Nanobody variants against an AsnC family transcriptional regulator

Target sequence: MDETDYKIIDFLREDSRETNMEIARKLNVSEGTIRKRIMNLVNSGIIRKFTIETSLSIEGIVLIELDSRQASNTLKTLKSLYSDIYEFSGSIDVAVRISKNTIEELNMEVDKIRDLKGVVNTDTMVRLK

Starting nanobody and first reference, numbered sequentially along the chain: QVQLVESGGGSAQPGGSLRLSCAVSGSGFITLTMGWFRQAPGKQRELVARIYSSSGSTNYADSVKGRFTISRDNGWNTVYLQSNSLKPEDSAVYYCNVSAFNLKLRRLRDYWGQGTQVTVSS

Folding the sequences together gives this model.
């Protein structure tokens, strides 16, 4: 990863549909260079997915309490399932951001988290759009 | 507030049956999931059965499929676990679990009963 790759990521964070030509113009490089760099970022797993934000989605911040004896293994599992994951020191061990179309779908995903070994409790703050 | 009152636990012989009940009361929430977990001494708490209020669909642990049935009353105020063909390995503390959305706080929370003991003699 070099400075150009970070700048490409920053542009795509702002608008994931920004064209390779637009990014190339901003960075004073060829469109082919941008296309190749993005392909490499995707193939290496640095860019994990392209996604959207919509006013139709229900967002939840899932606060997760872990069993201290299992926390390392459970955290590893959560990191493999969720890219929007945040670790804390305190009474809450982990937070995961999840977007779904309905509260029912969000609840089903939270149920899957609750079923993981080492998860003691969950409390989800729901942001309605 | 959500309040859970469990009942129906106790002792059974192998091959016997018990019916667990969990009464859910309170106001200001929408119940999304009702279910049962269990925990045997020295083991992690595990899902036994779950029912979703929106679809009525169910999910069972492999170890209880075909022997246990989760159901609820028409008002979604009580969830039941009919536990048939009981085995000594079913011995555990059974916990009622409810996932509910609190309308004022905008929080989706887990609620747990205090647990009811099920003992199947060996």
């Amino acid at each position: 990863m070099d400075e150009t790759d970070y700048k490409i990521i920053d542009f795509l964070r702002e608008d994931s549909r920004e064209t390779n030509m637009e990014i190339a113009r901003k960075l004073n490089v060829s469109e082919g260079t941008i296309r190749k760099r993005i392909m490499n970022l995707v193939n290496s797993g640095i860019i994990r997915k392209f996604t959207i934000e919509t006013s139709l989605s229900i967002e939840g911040i899932v606060l997760i309490e872990l069993d201290s004896r299992q926390a390392s293994n459970t955290l590893k599992t959560l990191k493999s399932l969720y890219s929007d994951i945040y670790e804390f020191s305190g009474s809450i061990d982990v937070a995961v951001r999840i977007s779904k179309n309905t509260i029912e779908e969000l609840n089903m995903e939270v149920d899957k988290i609750r079923d993981l070994k080492g998860v003691v409790n969950t409390d989800t703050m729901v942001r309605l759009k | 507030q959500v309040q859970l009152v469990e009942s129906g636990g106790g002792s059974a012989q192998p091959g016997g049956s018990l019916r667990l009940s969990c009464a859910v009361s309170g106001s200001g929430f929408i119940t999304l999931t009702m279910g049962w977990f269990r925990q045997a001494p020295g083991k992690q708490r595990e899902l036994v059965a779950r029912i979703y209020s929106s679809s009525g669909s169910t999910n069972y642990a492999d170890s209880v499929k075909g022997r246990f049935t989760i159901s609820r009353d028409n008002g979604w105020n009580t969830v039941y676990l009919q536990s048939n063909s009981l085995k000594p390995e079913d011995s555990a503390v059974y916990y009622c679990n409810v996932s509910a959305f609190n309308l004022k706080l905008r929080r989706l929370r887990d609620y747990w009963g205090q647990g009811t003991q099920v003992t199947v003699s060996s």

All structures and binding effects here are model predictions, not experimental findings.

1. Problem: By best estimate, do F101S and L108V strengthen, weaken or preserve binding? Solution: They greatly weaken it, by this estimate. In the binder's CDR3, F101 rests against target I103 and V126, while L108 contacts target N107 and pairs backbones with T124. Smaller side chains probably cover this surface poorly, though the variant cannot be placed reliably.

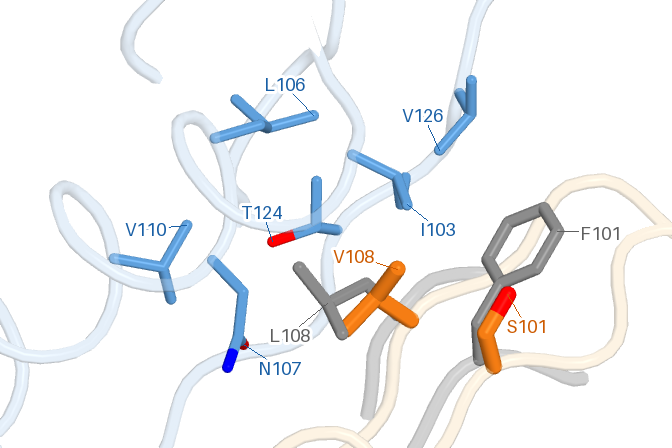
L108V and F101S (old side chains gray, new orange) near target I103, T124 and V126 (blue). Only one of the repeated predictions is pictured each time, with dashes for its possible hydrogen bonds; some don't hold up in repeat predictions, and the text doesn't count them.

2. Problem: Are T33A and L108S predicted to strengthen the binder's hold? Solution: No, predicted binding gets much weaker, with no dependable pose. Alanine lacks the hydroxyl that lets CDR1's T33 hydrogen-bond to target N107 and D111, and serine lacks leucine's nonpolar bulk. Either loss could be responsible.

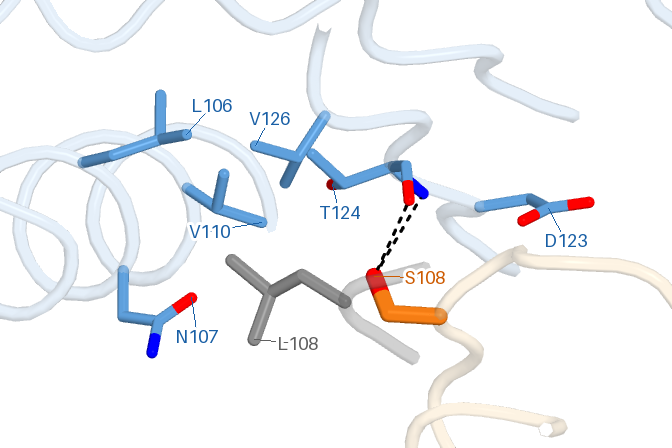
L108S near target L106, N107, V110 and T124.

3. Problem: If T33K and S99K are introduced, does predicted binding go down? Solution: Yes, it drops sharply, and the pose is uncertain. Binder T33 and CDR3's S99 both hydrogen-bond to target N107. Long lysines may crowd this spot, despite the attractive charge of target D111.

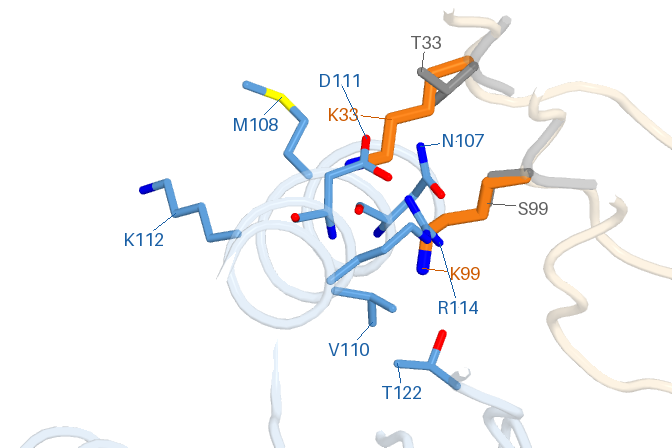
T33K and S99K overlaid on the reference pose near target N107, D111 and R114.

4. Problem: Is the R50E, L108N variant expected to keep, gain or lose binding? Solution: It is likely to lose a great deal, and no reliable pose emerges. CDR2's R50 forms salt bridges with target D111 and D115, which glutamate would presumably repel. Asparagine also puts a polar amide in leucine's partly nonpolar niche.

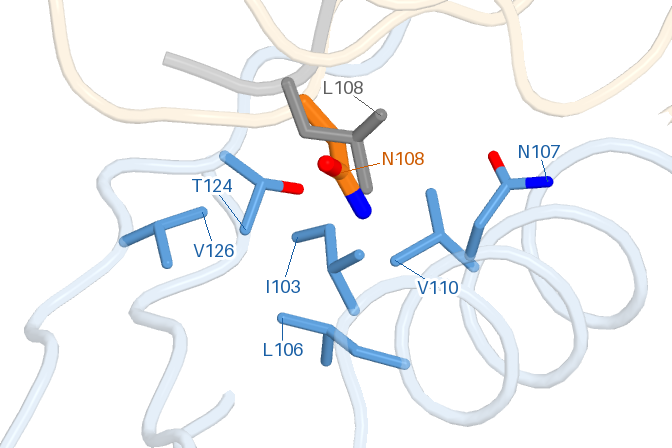
L108N overlaid on the reference pose near target L106, N107 and T124.

5. Problem: Could S54G and R107W weaken the predicted interaction? Solution: Yes, they likely weaken it, and the pose is unresolved. CDR2's S54 only grazes target E104, whereas CDR3's R107 forms a salt bridge with target D123 and lies against M125. Tryptophan's lack of charge is the more obvious suspect, though unproven.

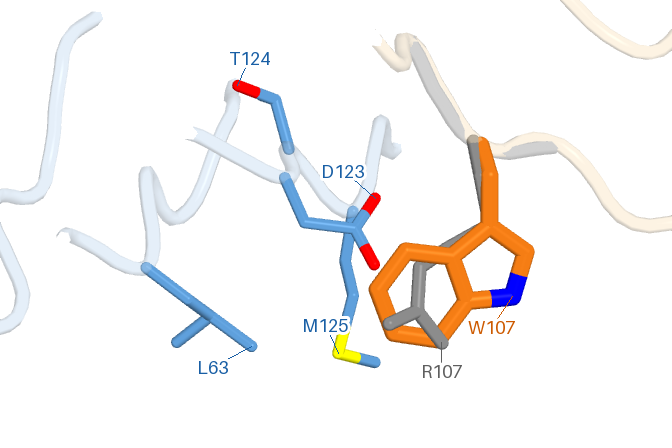
R107W near target D123, T124 and M125.

6. Problem: What is the best estimate for R50H with S99H: stronger, weaker or preserved binding? Solution: Weaker, by this estimate. Binder H99 keeps the hydrogen bond to target N107, adds one to D111 and reaches V110 and R114. But H50 touches target D111 without arginine's salt bridges, and the binder loses hydrogen bonds to the backbone of target V120 and T122. These losses apparently outweigh the gains.

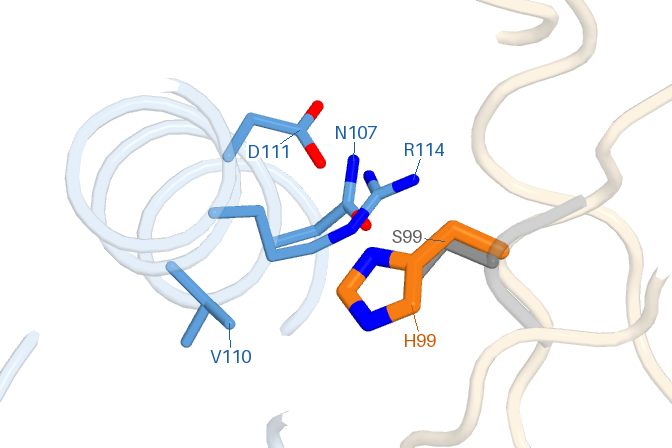
S99H near target N107, V110, D111 and R114.

7. Problem: Do S54D and D110G strengthen the binder's modelled hold? Solution: Yes, they strengthen predicted binding, and this variant becomes the reference. Binder D54 sits closer against target E104, despite their shared charge. In CDR3, G110 gives up aspartate's salt bridge to target R114 and hydrogen bonds to T122. The contacts do not explain the gain; glycine may let the loop settle more comfortably.

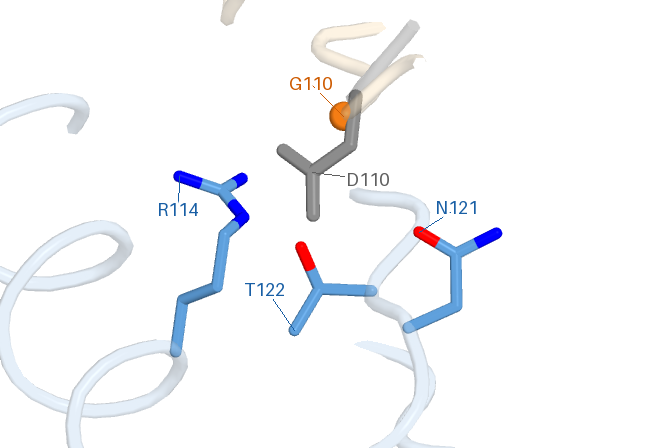
D110G near target R114, N121 and T122.

8. Problem: With L32F and R109M, does computed binding fall? Solution: Yes, it falls steeply, leaving no trustworthy pose. CDR1's L32 lies against target N107, where a ring may be too bulky. In CDR3, neutral methionine cannot reproduce R109's salt bridge to target D123.

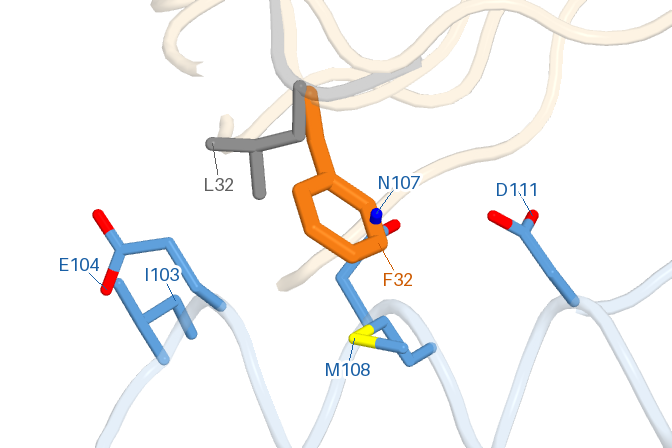
L32F overlaid on the reference pose near target I103, N107 and M108.

9. Problem: Should the L32Y, G110E variant be expected to keep, gain or lose binding? Solution: It is likely to lose heavily, and its placement is uncertain. Another ring at binder position 32 again suggests crowding beside target N107. Glutamate could in principle pair with target R114, but it also removes glycine's flexibility. Neither effect is isolated.

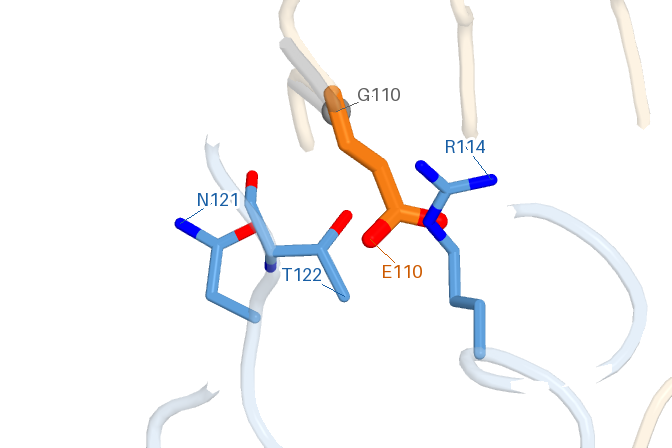
G110E overlaid on the reference pose near target R114, N121 and T122.

10. Problem: Could R107Y and L108K weaken the modelled interaction? Solution: Yes, they likely weaken it severely, with no settled pose. Tyrosine forfeits the salt bridge to target D123. Binder L108 nestles against target L106, N107, V110 and T124, where burying lysine's charge would probably be costly.

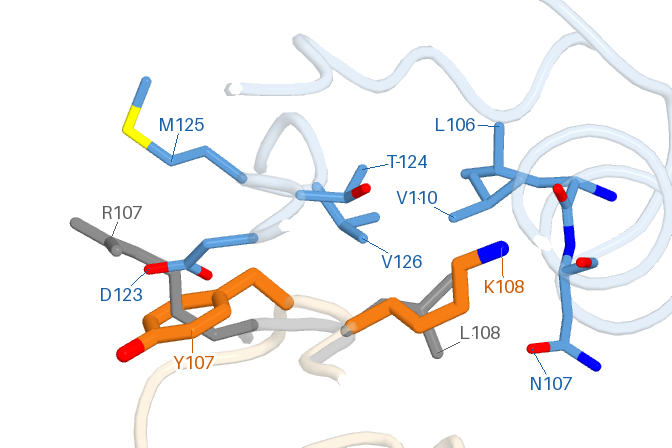
L108K and R107Y overlaid on the reference pose near target L106, V110, D123 and M125.

11. Problem: Are R107N and R109K estimated to strengthen, weaken or preserve binding? Solution: They weaken it, by this estimate. The binder's new asparagine only brushes target D123 and T124, losing contact with M125. K109 still touches target D123, but neither position retains its salt bridge. Keeping a positive charge nearby seems insufficient to replace the arginine pair.

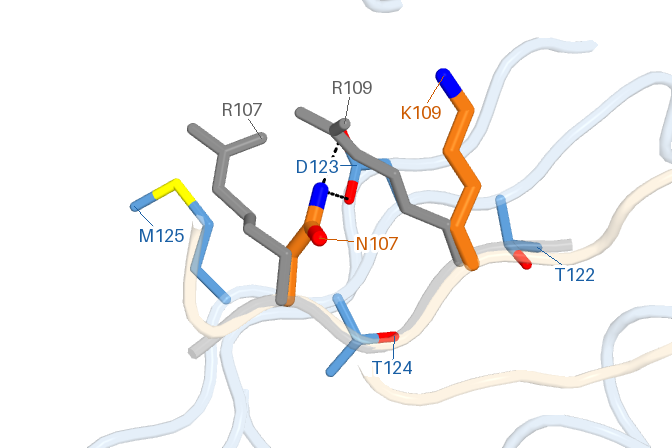
R107N and R109K near target D123, T124 and M125.

12. Problem: Do R50H and R107S strengthen the predicted hold on the target? Solution: No, predicted binding gets far weaker, and the binder cannot be positioned with confidence. The edits remove arginines from separate acidic sites, target D111 and D115 on one hand and D123 on the other. Mostly neutral histidine and short serine probably cannot anchor them.

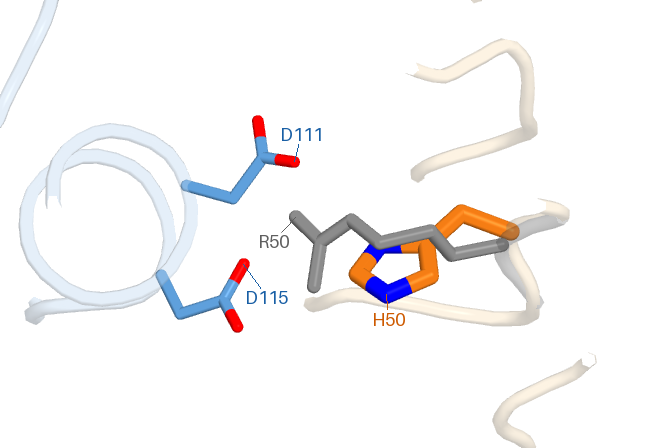
R50H overlaid on the reference pose near target D111 and D115.

13. Problem: If S99P and L108I go in, does predicted binding go down? Solution: No, it holds roughly steady, and the reference stays. Binder P99 trades the hydrogen bond to target N107 for contact with R114. I108 keeps the backbone pairing with target T124 and the contacts with L106 and N107, reaching V126 instead of V110. Leucine's size and nonpolar character appear to matter more than its exact branching.

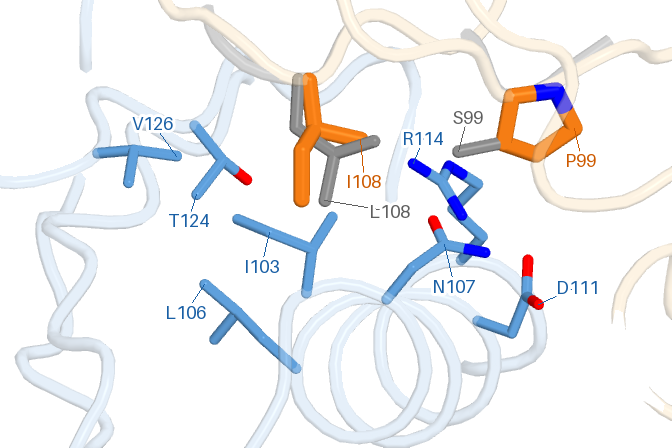
L108I and S99P near target L106, N107, R114, T124 and V126.

14. Problem: Is the variant with T33S and N97H expected to keep, gain or lose binding? Solution: It is likely to gain, and it becomes the reference. Binder S33 retains the hydrogen bonds to target N107 and D111, suggesting that the hydroxyl is threonine's useful part. At the base of CDR3, H97 leans on and hydrogen-bonds to target R114, which N97 scarcely reached. Either edit may contribute.

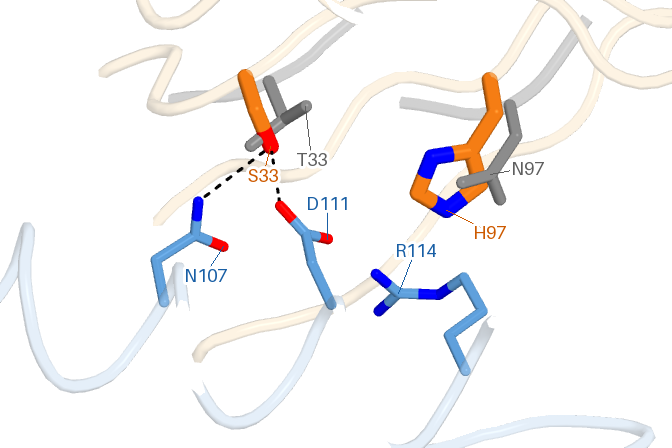
T33S and N97H near target N107, D111 and R114.

15. Problem: Could Y52D and L108F weaken the computed interaction? Solution: Yes, they likely weaken it greatly, and no convincing pose remains. CDR2's Y52 covers target M108, a nonpolar partner ill suited to aspartate. Phenylalanine is nonpolar but may overfill the niche by target N107, V110 and T124 that accepts leucine or isoleucine.

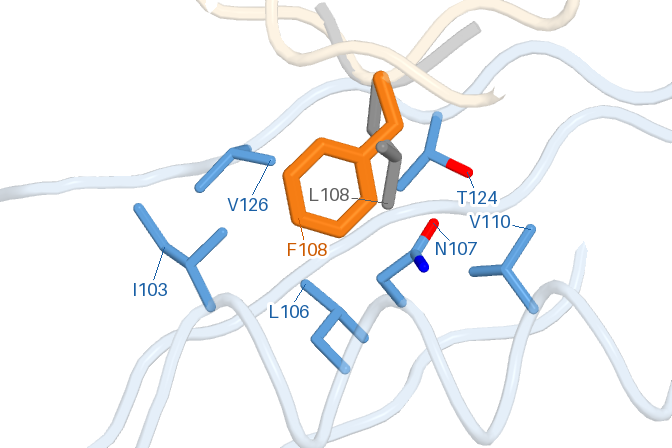
L108F near target L106, N107, V110 and T124.

16. Problem: By best estimate, do T31I and H97N strengthen, weaken or preserve binding? Solution: They strengthen it, by this estimate, giving a new reference. Binder position 31, in CDR1, has no consistent target contact before or after, and restoring N97 gives up the hydrogen bond to target R114. Framework Q44 gains one to the backbone of target G118. The edited residues' contacts leave the gain unexplained, but H97 is evidently dispensable.

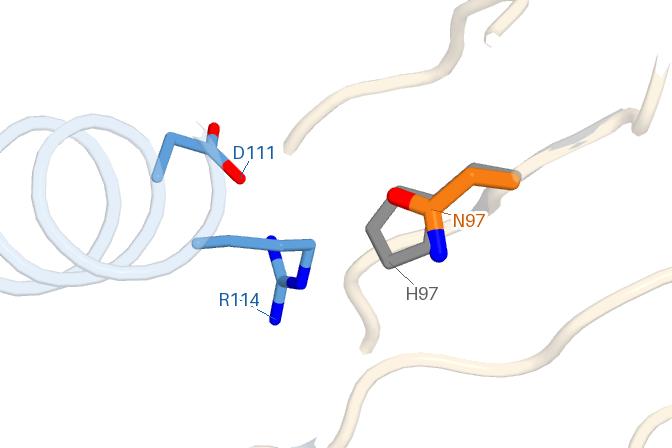
H97N near target D111 and R114.

17. Problem: Are S53T and D54S predicted to strengthen the binder's hold? Solution: No, predicted binding stays roughly where it was, so the reference is kept. CDR2 position 53 makes no lasting target contact either way. Binder S54 removes the like-charge pairing with target E104 but also most of the contact. This hints, without proof, that D110G matters more than S54D in variant 7.

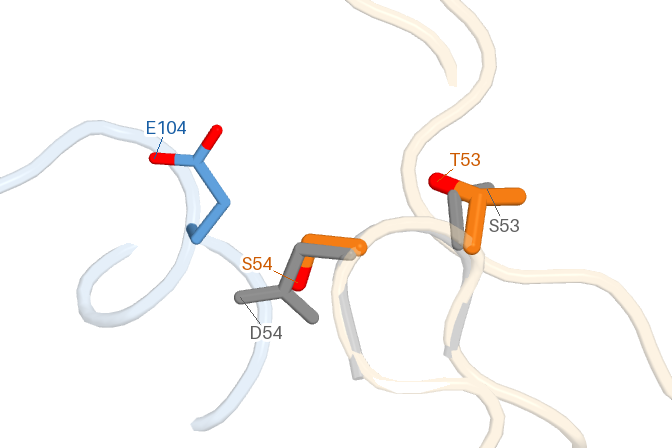
D54S and S53T near target E104.

The best design is variant 16, which carries T31I, T33S, S54D and D110G. Its modelled interface is confident, and it is predicted to bind far better than the starting nanobody.

Final sequence: QVQLVESGGGSAQPGGSLRLSCAVSGSGFIILSMGWFRQAPGKQRELVARIYSDSGSTNYADSVKGRFTISRDNGWNTVYLQSNSLKPEDSAVYYCNVSAFNLKLRRLRGYWGQGTQVTVSS

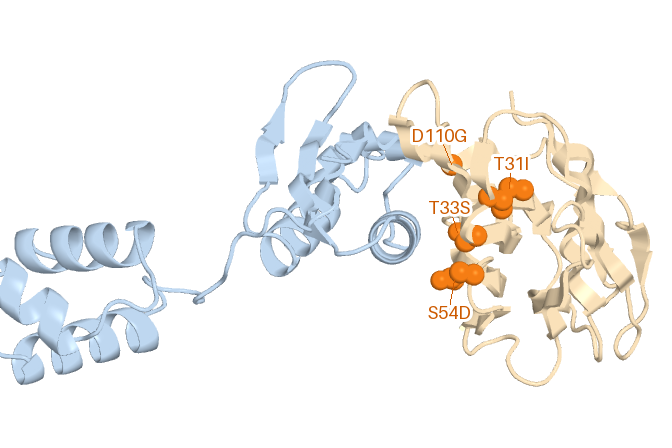
The final complex, with the target pale blue, the binder pale orange and side chains that differ from the start as orange spheres.

Against this target, the predictions favor a CDR3 that pairs backbones with target T124 and V126 through binder positions 108 and 106. They favor leucine or isoleucine at 108, beside target L106 and N107, and arginines at binder 107 and 109 for target D123 and at binder 50 for target D111 and D115. A small hydroxyl side chain at binder 33 suits target N107 and D111. Binder L32, Y52 and F101 are worth keeping to cover target I103, N107, M108 and V126. Glycine appears to suit binder 110, while 53 and 54 seem more forgiving.

The predictions disfavor replacing those arginines, placing rings at binder 32 or lysines at 33 and 99, and using smaller, polar, charged or aromatic residues at 108. Because every variant pairs edits, each single-position preference remains an inference.